# Designing a minibinder against a Microcoleus pentapeptide repeat protein

How can a helical binder cover exposed hydrocarbon while also satisfying the charged and polar groups around it? That is the problem posed by this site on a pentapeptide repeat-containing protein from an unclassified Microcoleus, whose loops set leucine, isoleucine and valine among arginine, lysine, glutamate and asparagine. All structures and binding effects here come from computational prediction, so they are plausible estimates rather than measurements.

Target sequence, possibly one domain of the protein: MANERHLAVLKEGTAGWNAWRLESPPNCPDLRKALLHQMNLEGANLNCADLREANLFCANLAGANLAGANLVAADLRKANLAGANLAGANLLSVDLREANLAGANLVAANLRIAYLRGSDMQGADLRTANLLGVDMAKVNLSGADLRGAALKTTNLLGANLQQTKLGDANPEGITPQLG

Starting binder, 64 residues: MSELAKEFVEIFKEYIKTNKRKLAKPQNFYEGFRKFIGVLLEYEISSEDINLIFDEVLEFWESQ

Backbone model:
């Protein structure tokens, strides 16, 4: 369960939250199972936050710092994560269906068995991300960087791979629909 | 990994053994594990141990 004080500060607004994060000891916020759906969290500093099973449905997280955050099994359907920093985040089994991840930093993120169907990842940085078993059907990956990503058994049916950088990523785990 | 996490590894391996036909399709295996994560989180298994559990059961599943 979320720490009630952490949640209360966050719900009062991102400016106050970010100021609190700068003045507080470097503890990772406890926001487990937090009900944050449809909230405006643009630019929020959620670095290393524990957001396991949080409800972030339709939340605005554009430009938020989620580096190293724990988002295991969180609901991020239709969330706006444009330009967000998710480097090294634990996104195991996260639900990102129809989320906006355009330009997001997902370097080294653990996305194993996540749901990403229908999301926008245009220009996202996915270098060295683990995408094992991810449902990425119909994802927009145009301009995304997948160099070093693990793609074993990743579903890419109907994905847009125009201008996508694959490098040495193993295509055996890919079933792309090429136009 | 904790002793409780090791017990959950064996529980899921038994699920794999008893559902081989269903789990021959990778998507059914992944969906099964996704549901299992809810149980693991309810028992407060750490995220590090959840990753280790997945590594172990994935390796076992691939060996079937």
């Amino acid at each position: 369960m979320a720490n009630e004080r952490h949640l209360a500060v966050l719900k009062e607004g991102t400016a106050g939250w970010n100021a609190w994060r700068l003045e507080s000891p470097p503890n990772c916020p406890d926001l487990r199972k937090a009900l944050l759906h449809q909230m405006n969290l643009e630019g929020a500093n959620l670095n290393c936050a524990d957001l396991r099973e949080a409800n972030l449905f339709c939340a605005n997280l554009a430009g938020a710092n989620l580096a190293g955050a724990n988002l295991v099994a969180a609901d991020l359907r239709k969330a706006n994560l444009a330009g967000a920093n998710l480097a090294g985040a634990n996104l195991l089994s996260v639900d990102l269906r129809e989320a906006n991840l355009a330009g997001a930093n997902l370097v080294a993120a653990n996305l194993r068995i996540a749901y990403l169907r229908g999301s926008d990842m245009q220009g996202a940085d996915l270098r060295t991300a683990n995408l094992l078993g991810v449902d990425m059907a119909k994802v927009n990956l145009s301009g995304a960087d997948l160099r070093g990503a693990a793609l074993k058994t990743t579903n890419l049916l109907g994905a847009n791979l125009q201008q996508t950088k694959l490098g040495d990523a193993n295509p055996e785990g890919i079933t792309p629909q090429l136009g | 990994m904790s002793e409780l996490a090791k017990e959950f590894v064996e529980i899921f391996k038994e699920y794999i053994k008893t559902n081989k036909r269903k789990l021959a399709k990778p998507q059914n295996f992944y969906e099964g594990f996704r549901k299992f994560i809810g149980v693991l989180l309810e028992y407060e298994i750490s995220s590090e141990d959840i990753n280790l559990i997945f590594d172990e059961v994935l390796e076992f599943w691939e060996s079937q």

The binder presents helices 2 and 3 to the site. Each mutant is made from, and compared with, the best design so far, called the incumbent.

## 1. p.Ser47Gln

Problem: What happens when p.Ser47Gln puts a longer polar side chain on binder helix 3?

Solution: Predicted binding is much weaker, and the starting design remains the incumbent. Ser47 hydrogen-bonds to the target's Asn70, whereas the mutant cannot be placed on the target with confidence. Glutamine can also form hydrogen bonds, so its extra length is a plausible cause, though no reliable structure shows this.

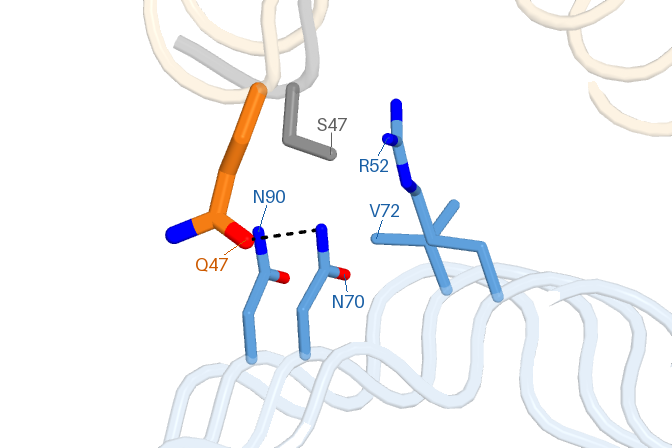
The site of p.Ser47Gln with target Arg52, Asn70, Val72 and Asn90; in all close-ups the old side chain is gray, the new one orange and target residues blue. Throughout, dashed lines are the polar contacts of just the one model drawn; some don't hold up in repeat predictions, and the text doesn't count them.

## 2. p.Pro26Val

Problem: How does p.Pro26Val, in binder helix 2, affect the design?

Solution: The mutation is predicted to improve binding, and this mutant becomes the incumbent. Neither proline nor valine makes a consistent contact with the target, so the interface does not explain the gain. Valine restores a backbone NH and removes the constraint of the proline ring, which might help the helix settle.

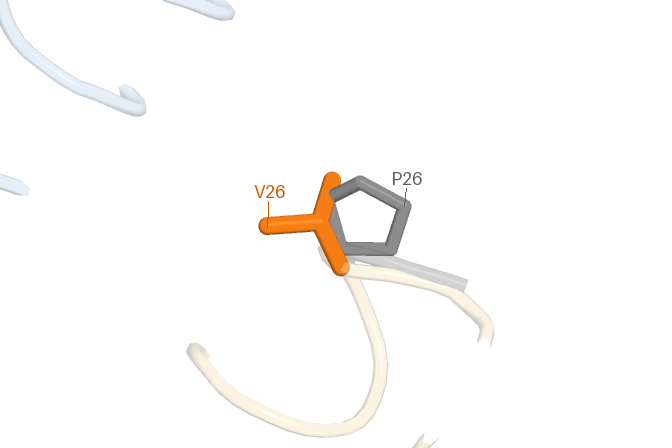
The site of p.Pro26Val, with no target residue near enough to draw.

## 3. p.Arg34Glu

Problem: p.Arg34Glu reverses a charge on helix 2. What follows?

Solution: This is predicted to impair binding severely, so Arg34 stays. Arginine hydrogen-bonds to the backbone of target Ile113 and lies against both Ile113 and Tyr115. Glutamate touches Tyr115 and hydrogen-bonds to it, but loses Ile113 altogether. Binder Glu31 also loses its hydrogen bond to Tyr115, and binder Leu58 its contact with target Leu132. The position probably needs arginine's combination of a long stem for packing and a tip that donates hydrogen bonds.

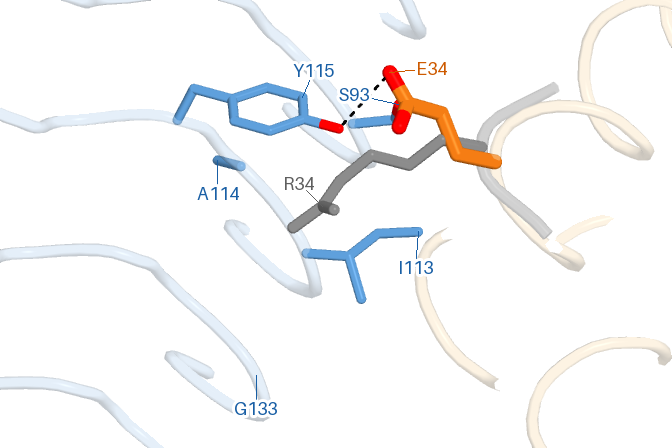
The site of p.Arg34Glu with target Ser93, Ile113, Ala114, Tyr115 and Gly133.

## 4. p.Phe54Tyr

Problem: What is the effect of adding a hydroxyl to a helix 3 ring through p.Phe54Tyr?

Solution: Predicted binding is far weaker, and the incumbent stands. Phe54 rests against target Arg112, Ile113 and Leu132, but with tyrosine no dependable bound arrangement emerges. The hydroxyl may crowd this largely nonpolar patch, or be shielded from water without finding a partner.

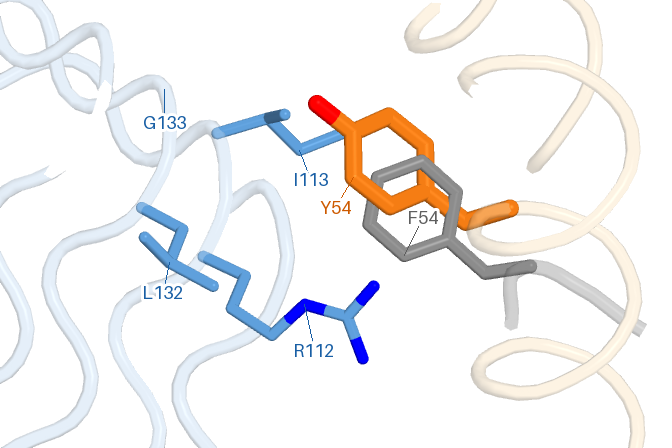
The site of p.Phe54Tyr with target Arg112, Ile113, Leu132 and Gly133.

## 5. p.Tyr43Lys

Problem: How does the binder fare when p.Tyr43Lys exchanges a ring for a flexible cation at the end of helix 2?

Solution: Predicted binding is stronger, and the new incumbent carries both Val26 and Lys43. Neither tyrosine nor lysine holds a lasting contact with the target, which leaves the gain unexplained by direct interactions. An effect on how helix 2 ends and leads into the next loop is one possibility.

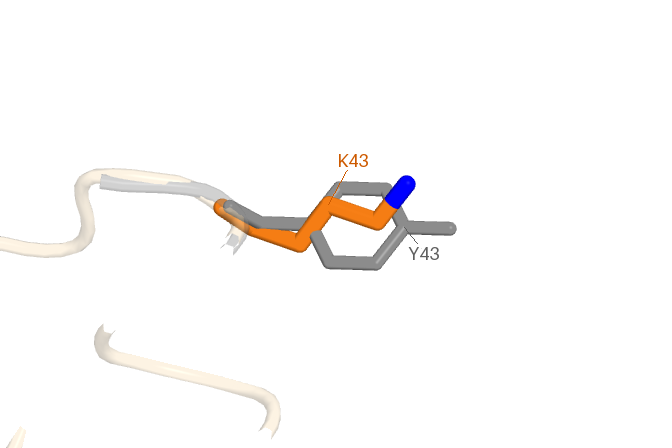
The site of p.Tyr43Lys, with no target residue within drawing range.

## 6. p.Asn51Asp

Problem: What does a negative charge on helix 3, introduced by p.Asn51Asp, do to binding?

Solution: Predicted binding is about the same, and the incumbent keeps Asn51. Asparagine hydrogen-bonds to target Asn110 and Arg112. Aspartate retains the bond to Asn110, adds one to Asn90 and forms a salt bridge with Arg112. The cost of drawing a carboxylate out of water may offset these additions, so a richer network need not make a better design.

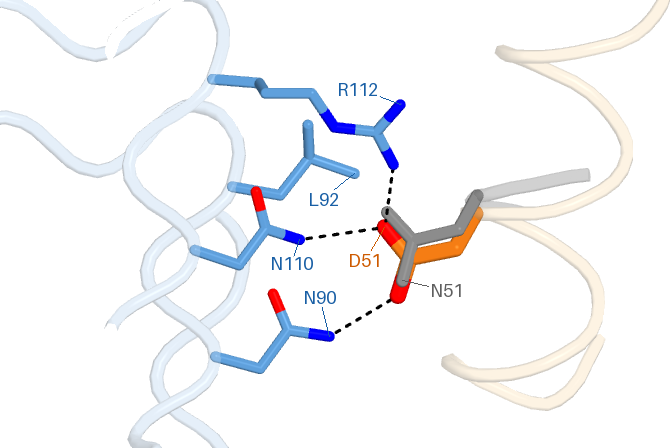
The site of p.Asn51Asp with target Asn90, Leu92, Asn110 and Arg112.

## 7. p.Asp55Ser

Problem: One helical turn further on, p.Asp55Ser removes a negative charge. With what result?

Solution: The mutation is predicted to weaken binding and is not kept. The salt bridge from Asp55 to target Arg112 becomes a hydrogen bond from serine, and binder Asn51 loses its own bond to that arginine. Aspartate probably both attracts Arg112 and holds it where Asn51 can reach it.

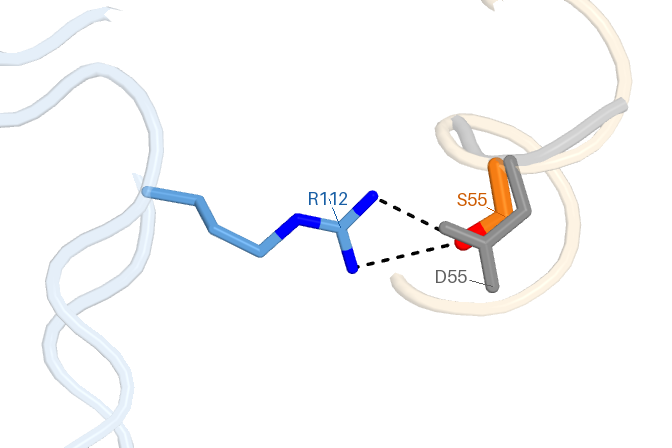
The site of p.Asp55Ser with target Arg112.

## 8. p.Phe54Leu

Problem: What happens when p.Phe54Leu replaces the helix 3 ring with a smaller, branched hydrocarbon?

Solution: Predicted binding is essentially unchanged, so Phe54 stays. Leucine keeps the contacts with target Arg112 and Ile113 but not Leu132. Meanwhile binder Phe33 meets target Ile113, binder Leu41 meets Val72, and binder Ile50 meets Leu92. This repacking may make up for the smaller side chain. Taken with the tyrosine mutant, it suggests that being nonpolar matters more here than being aromatic.

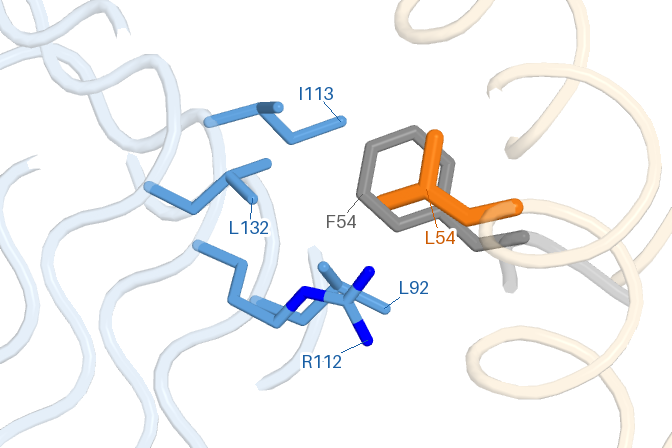
The site of p.Phe54Leu with target Leu92, Arg112, Ile113 and Leu132.

## 9. p.Leu58Asn

Problem: How does p.Leu58Asn, which places an amide on helix 3, compare with the incumbent?

Solution: It is predicted to impair binding, and Leu58 is retained. Leucine sits against target Leu132, which asparagine only grazes. A new hydrogen bond between binder Arg34 and target Tyr115 does not make up the difference. The likely loss is hydrophobic cover for Leu132, which a polar amide supplies poorly.

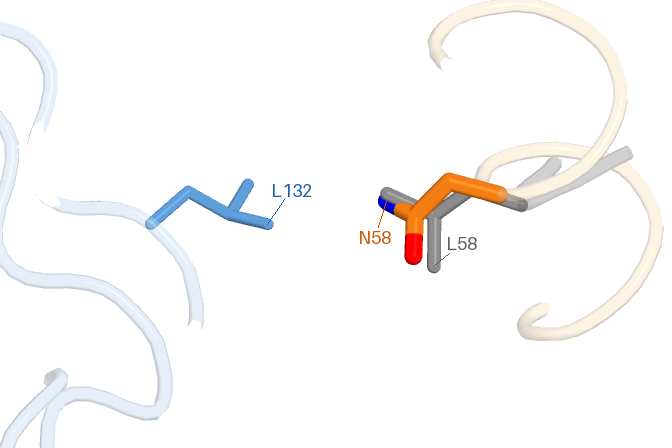
The site of p.Leu58Asn with target Leu132.

## 10. p.Leu41Tyr

Problem: p.Leu41Tyr enlarges a side chain on helix 2. How does binding respond?

Solution: Predicted binding is much weaker, leaving the incumbent in place. Leucine lies against target Glu53, while tyrosine touches Arg52 and Val72 as well. The contacts alone do not explain the decline, since the mutant reaches more of the target. Its rigid ring and polar tip may fit awkwardly where leucine sits comfortably.

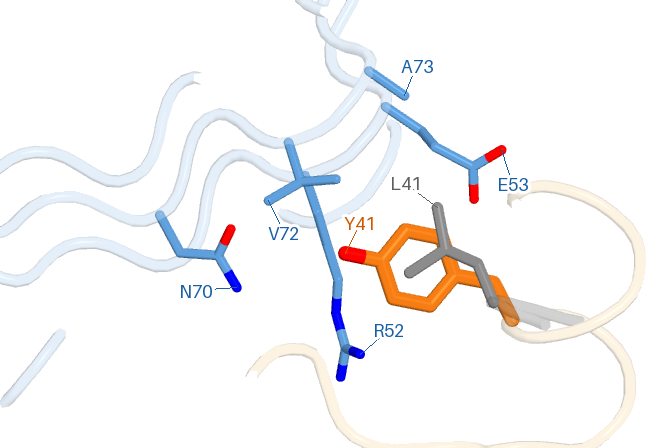
The site of p.Leu41Tyr with target Arg52, Glu53, Asn70, Val72 and Ala73.

## 11. p.Leu41Lys

Problem: What if the same position takes a positive charge, through p.Leu41Lys?

Solution: The mutation is predicted to weaken binding sharply, and Leu41 stays. Leucine's contact with target Glu53 might suggest room for a salt bridge, yet the lysine mutant has no trustworthy placement on the target. Arg52 is also nearby and could repel it. Together, the tyrosine and lysine results suggest that this spot prefers a compact, nonpolar side chain.

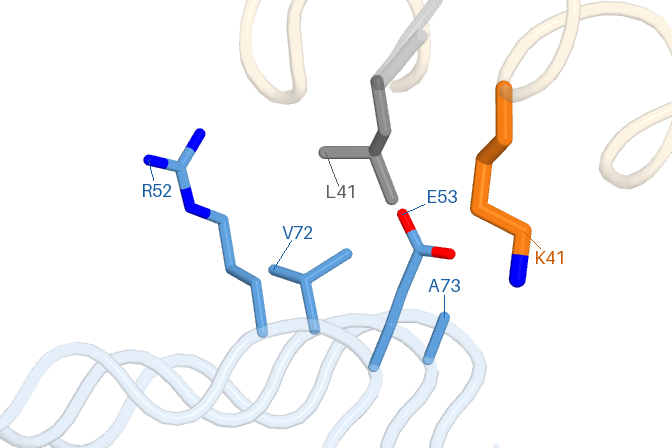
The site of p.Leu41Lys with target Arg52, Glu53, Val72 and Ala73.

## 12. p.Glu42Gln

Problem: What comes of neutralizing the next residue of helix 2 with p.Glu42Gln?

Solution: Predicted binding holds about level, and the incumbent is unchanged. Neither glutamate nor glutamine engages the target consistently. Although target Lys33 is in the vicinity, the negative charge appears to contribute little.

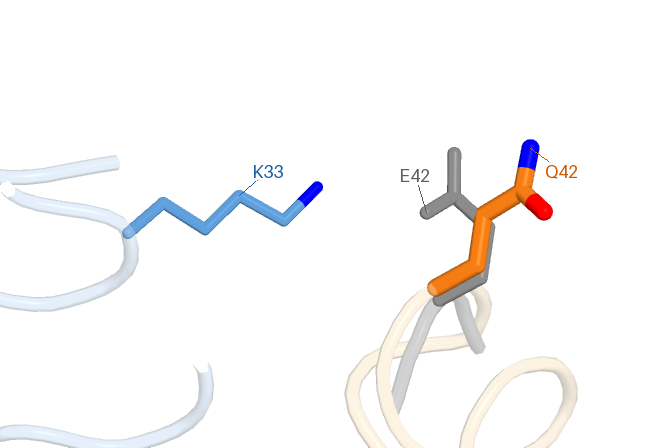
The site of p.Glu42Gln with target Lys33.

## 13. p.Phe54Asp

Problem: How does the design respond to p.Phe54Asp, a short acid in place of the helix 3 ring?

Solution: This is predicted to impair binding greatly, and the mutation is dropped. Phenylalanine's packing against target Arg112, Ile113 and Leu132 gives way to a complex too uncertain to interpret. Aspartate could in principle pair with the arginine, but it would put charge beside the two hydrophobic residues. That leucine is tolerated while tyrosine and aspartate are not points to a need for pure hydrocarbon.

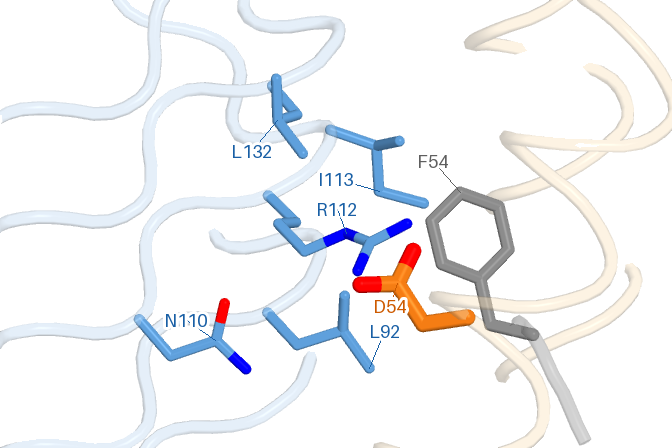
The site of p.Phe54Asp with target Leu92, Asn110, Arg112, Ile113 and Leu132.

## 14. p.Ser47Asn

Problem: What does p.Ser47Asn do, with an amide one carbon shorter than glutamine?

Solution: Predicted binding is far weaker, so Ser47 remains. Asparagine preserves the hydrogen bond to target Asn70, and binder Leu41 gains a contact with target Val72, so these contacts do not account for the loss. Since both amides fare badly, serine's small size may be what lets helix 3 sit properly.

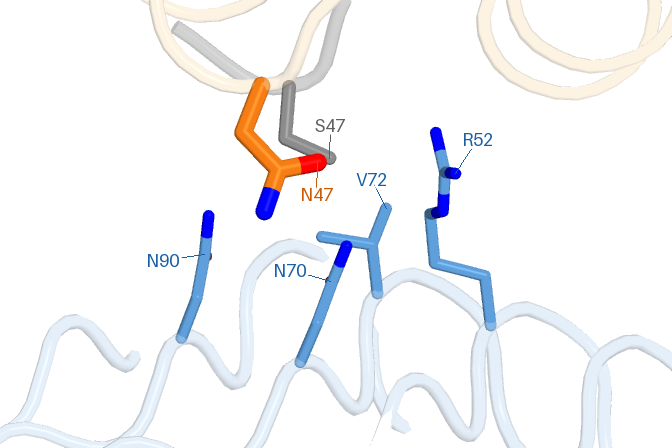
The site of p.Ser47Asn with target Arg52, Asn70, Val72 and Asn90.

## 15. p.Glu42Lys

Problem: What is the effect of reversing a helix 2 charge with p.Glu42Lys?

Solution: Predicted binding shows no clear change, and the incumbent keeps Glu42. Lysine, like glutamate, makes no persistent target contact. Binder Arg34 gains a hydrogen bond to target Tyr115, without evident benefit. Negative, neutral and positive side chains perform alike, so position 42 seems largely indifferent to charge.

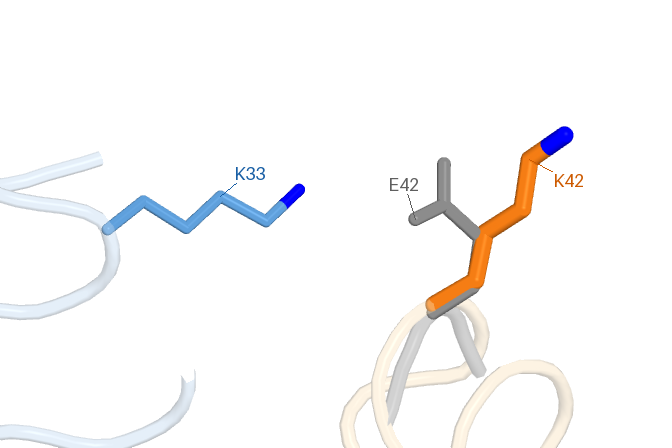
The site of p.Glu42Lys with target Lys33.

## The best design and what the target wants

The best design combines p.Pro26Val and p.Tyr43Lys: MSELAKEFVEIFKEYIKTNKRKLAKVQNFYEGFRKFIGVLLEKEISSEDINLIFDEVLEFWESQ

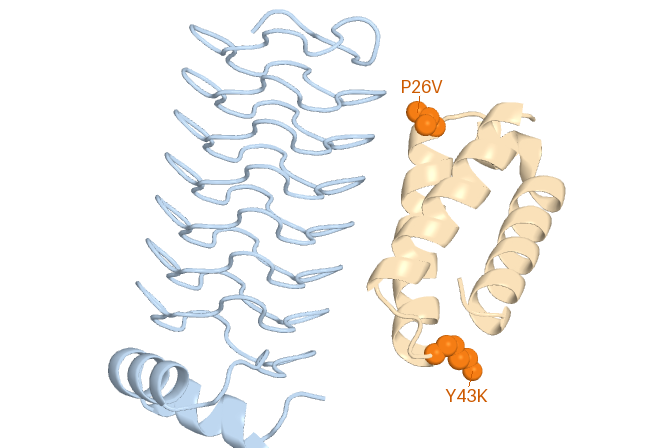
The whole final complex, with the target pale blue, the binder pale orange and the side chains that differ from the start as orange spheres.

Its predicted binding is much stronger than that of the starting design, and its interface is modelled with confidence. It keeps the original contacts and adds a salt bridge from binder Glu44, in a loop, to target Arg32. Neither mutated residue touches the target steadily, so their benefit is presumably indirect.

The predictions favor nonpolar cover for the target's Ile113 and Leu132, with phenylalanine or leucine at binder position 54 and leucine at 58. They also favor leucine at 41 and a small serine at 47. Binder Arg34 suits the backbone and side chain of target Ile113, while binder Asp55, with asparagine or aspartate at 51, suits target Arg112.

Other binder contacts persist but are untested by mutation: Tyr30 with target Ile113, Leu132, Gly133 and Thr153, Glu31 with Tyr115, Ile37 with Leu92, and Glu62 with Lys152.

The predictions argue against polar groups at binder positions 54 and 58, tyrosine or lysine at 41, larger amides at 47, an acid at 34 and loss of the acid at 55. Position 42 appears free to vary, and extra contacts alone are no assurance of stronger predicted binding.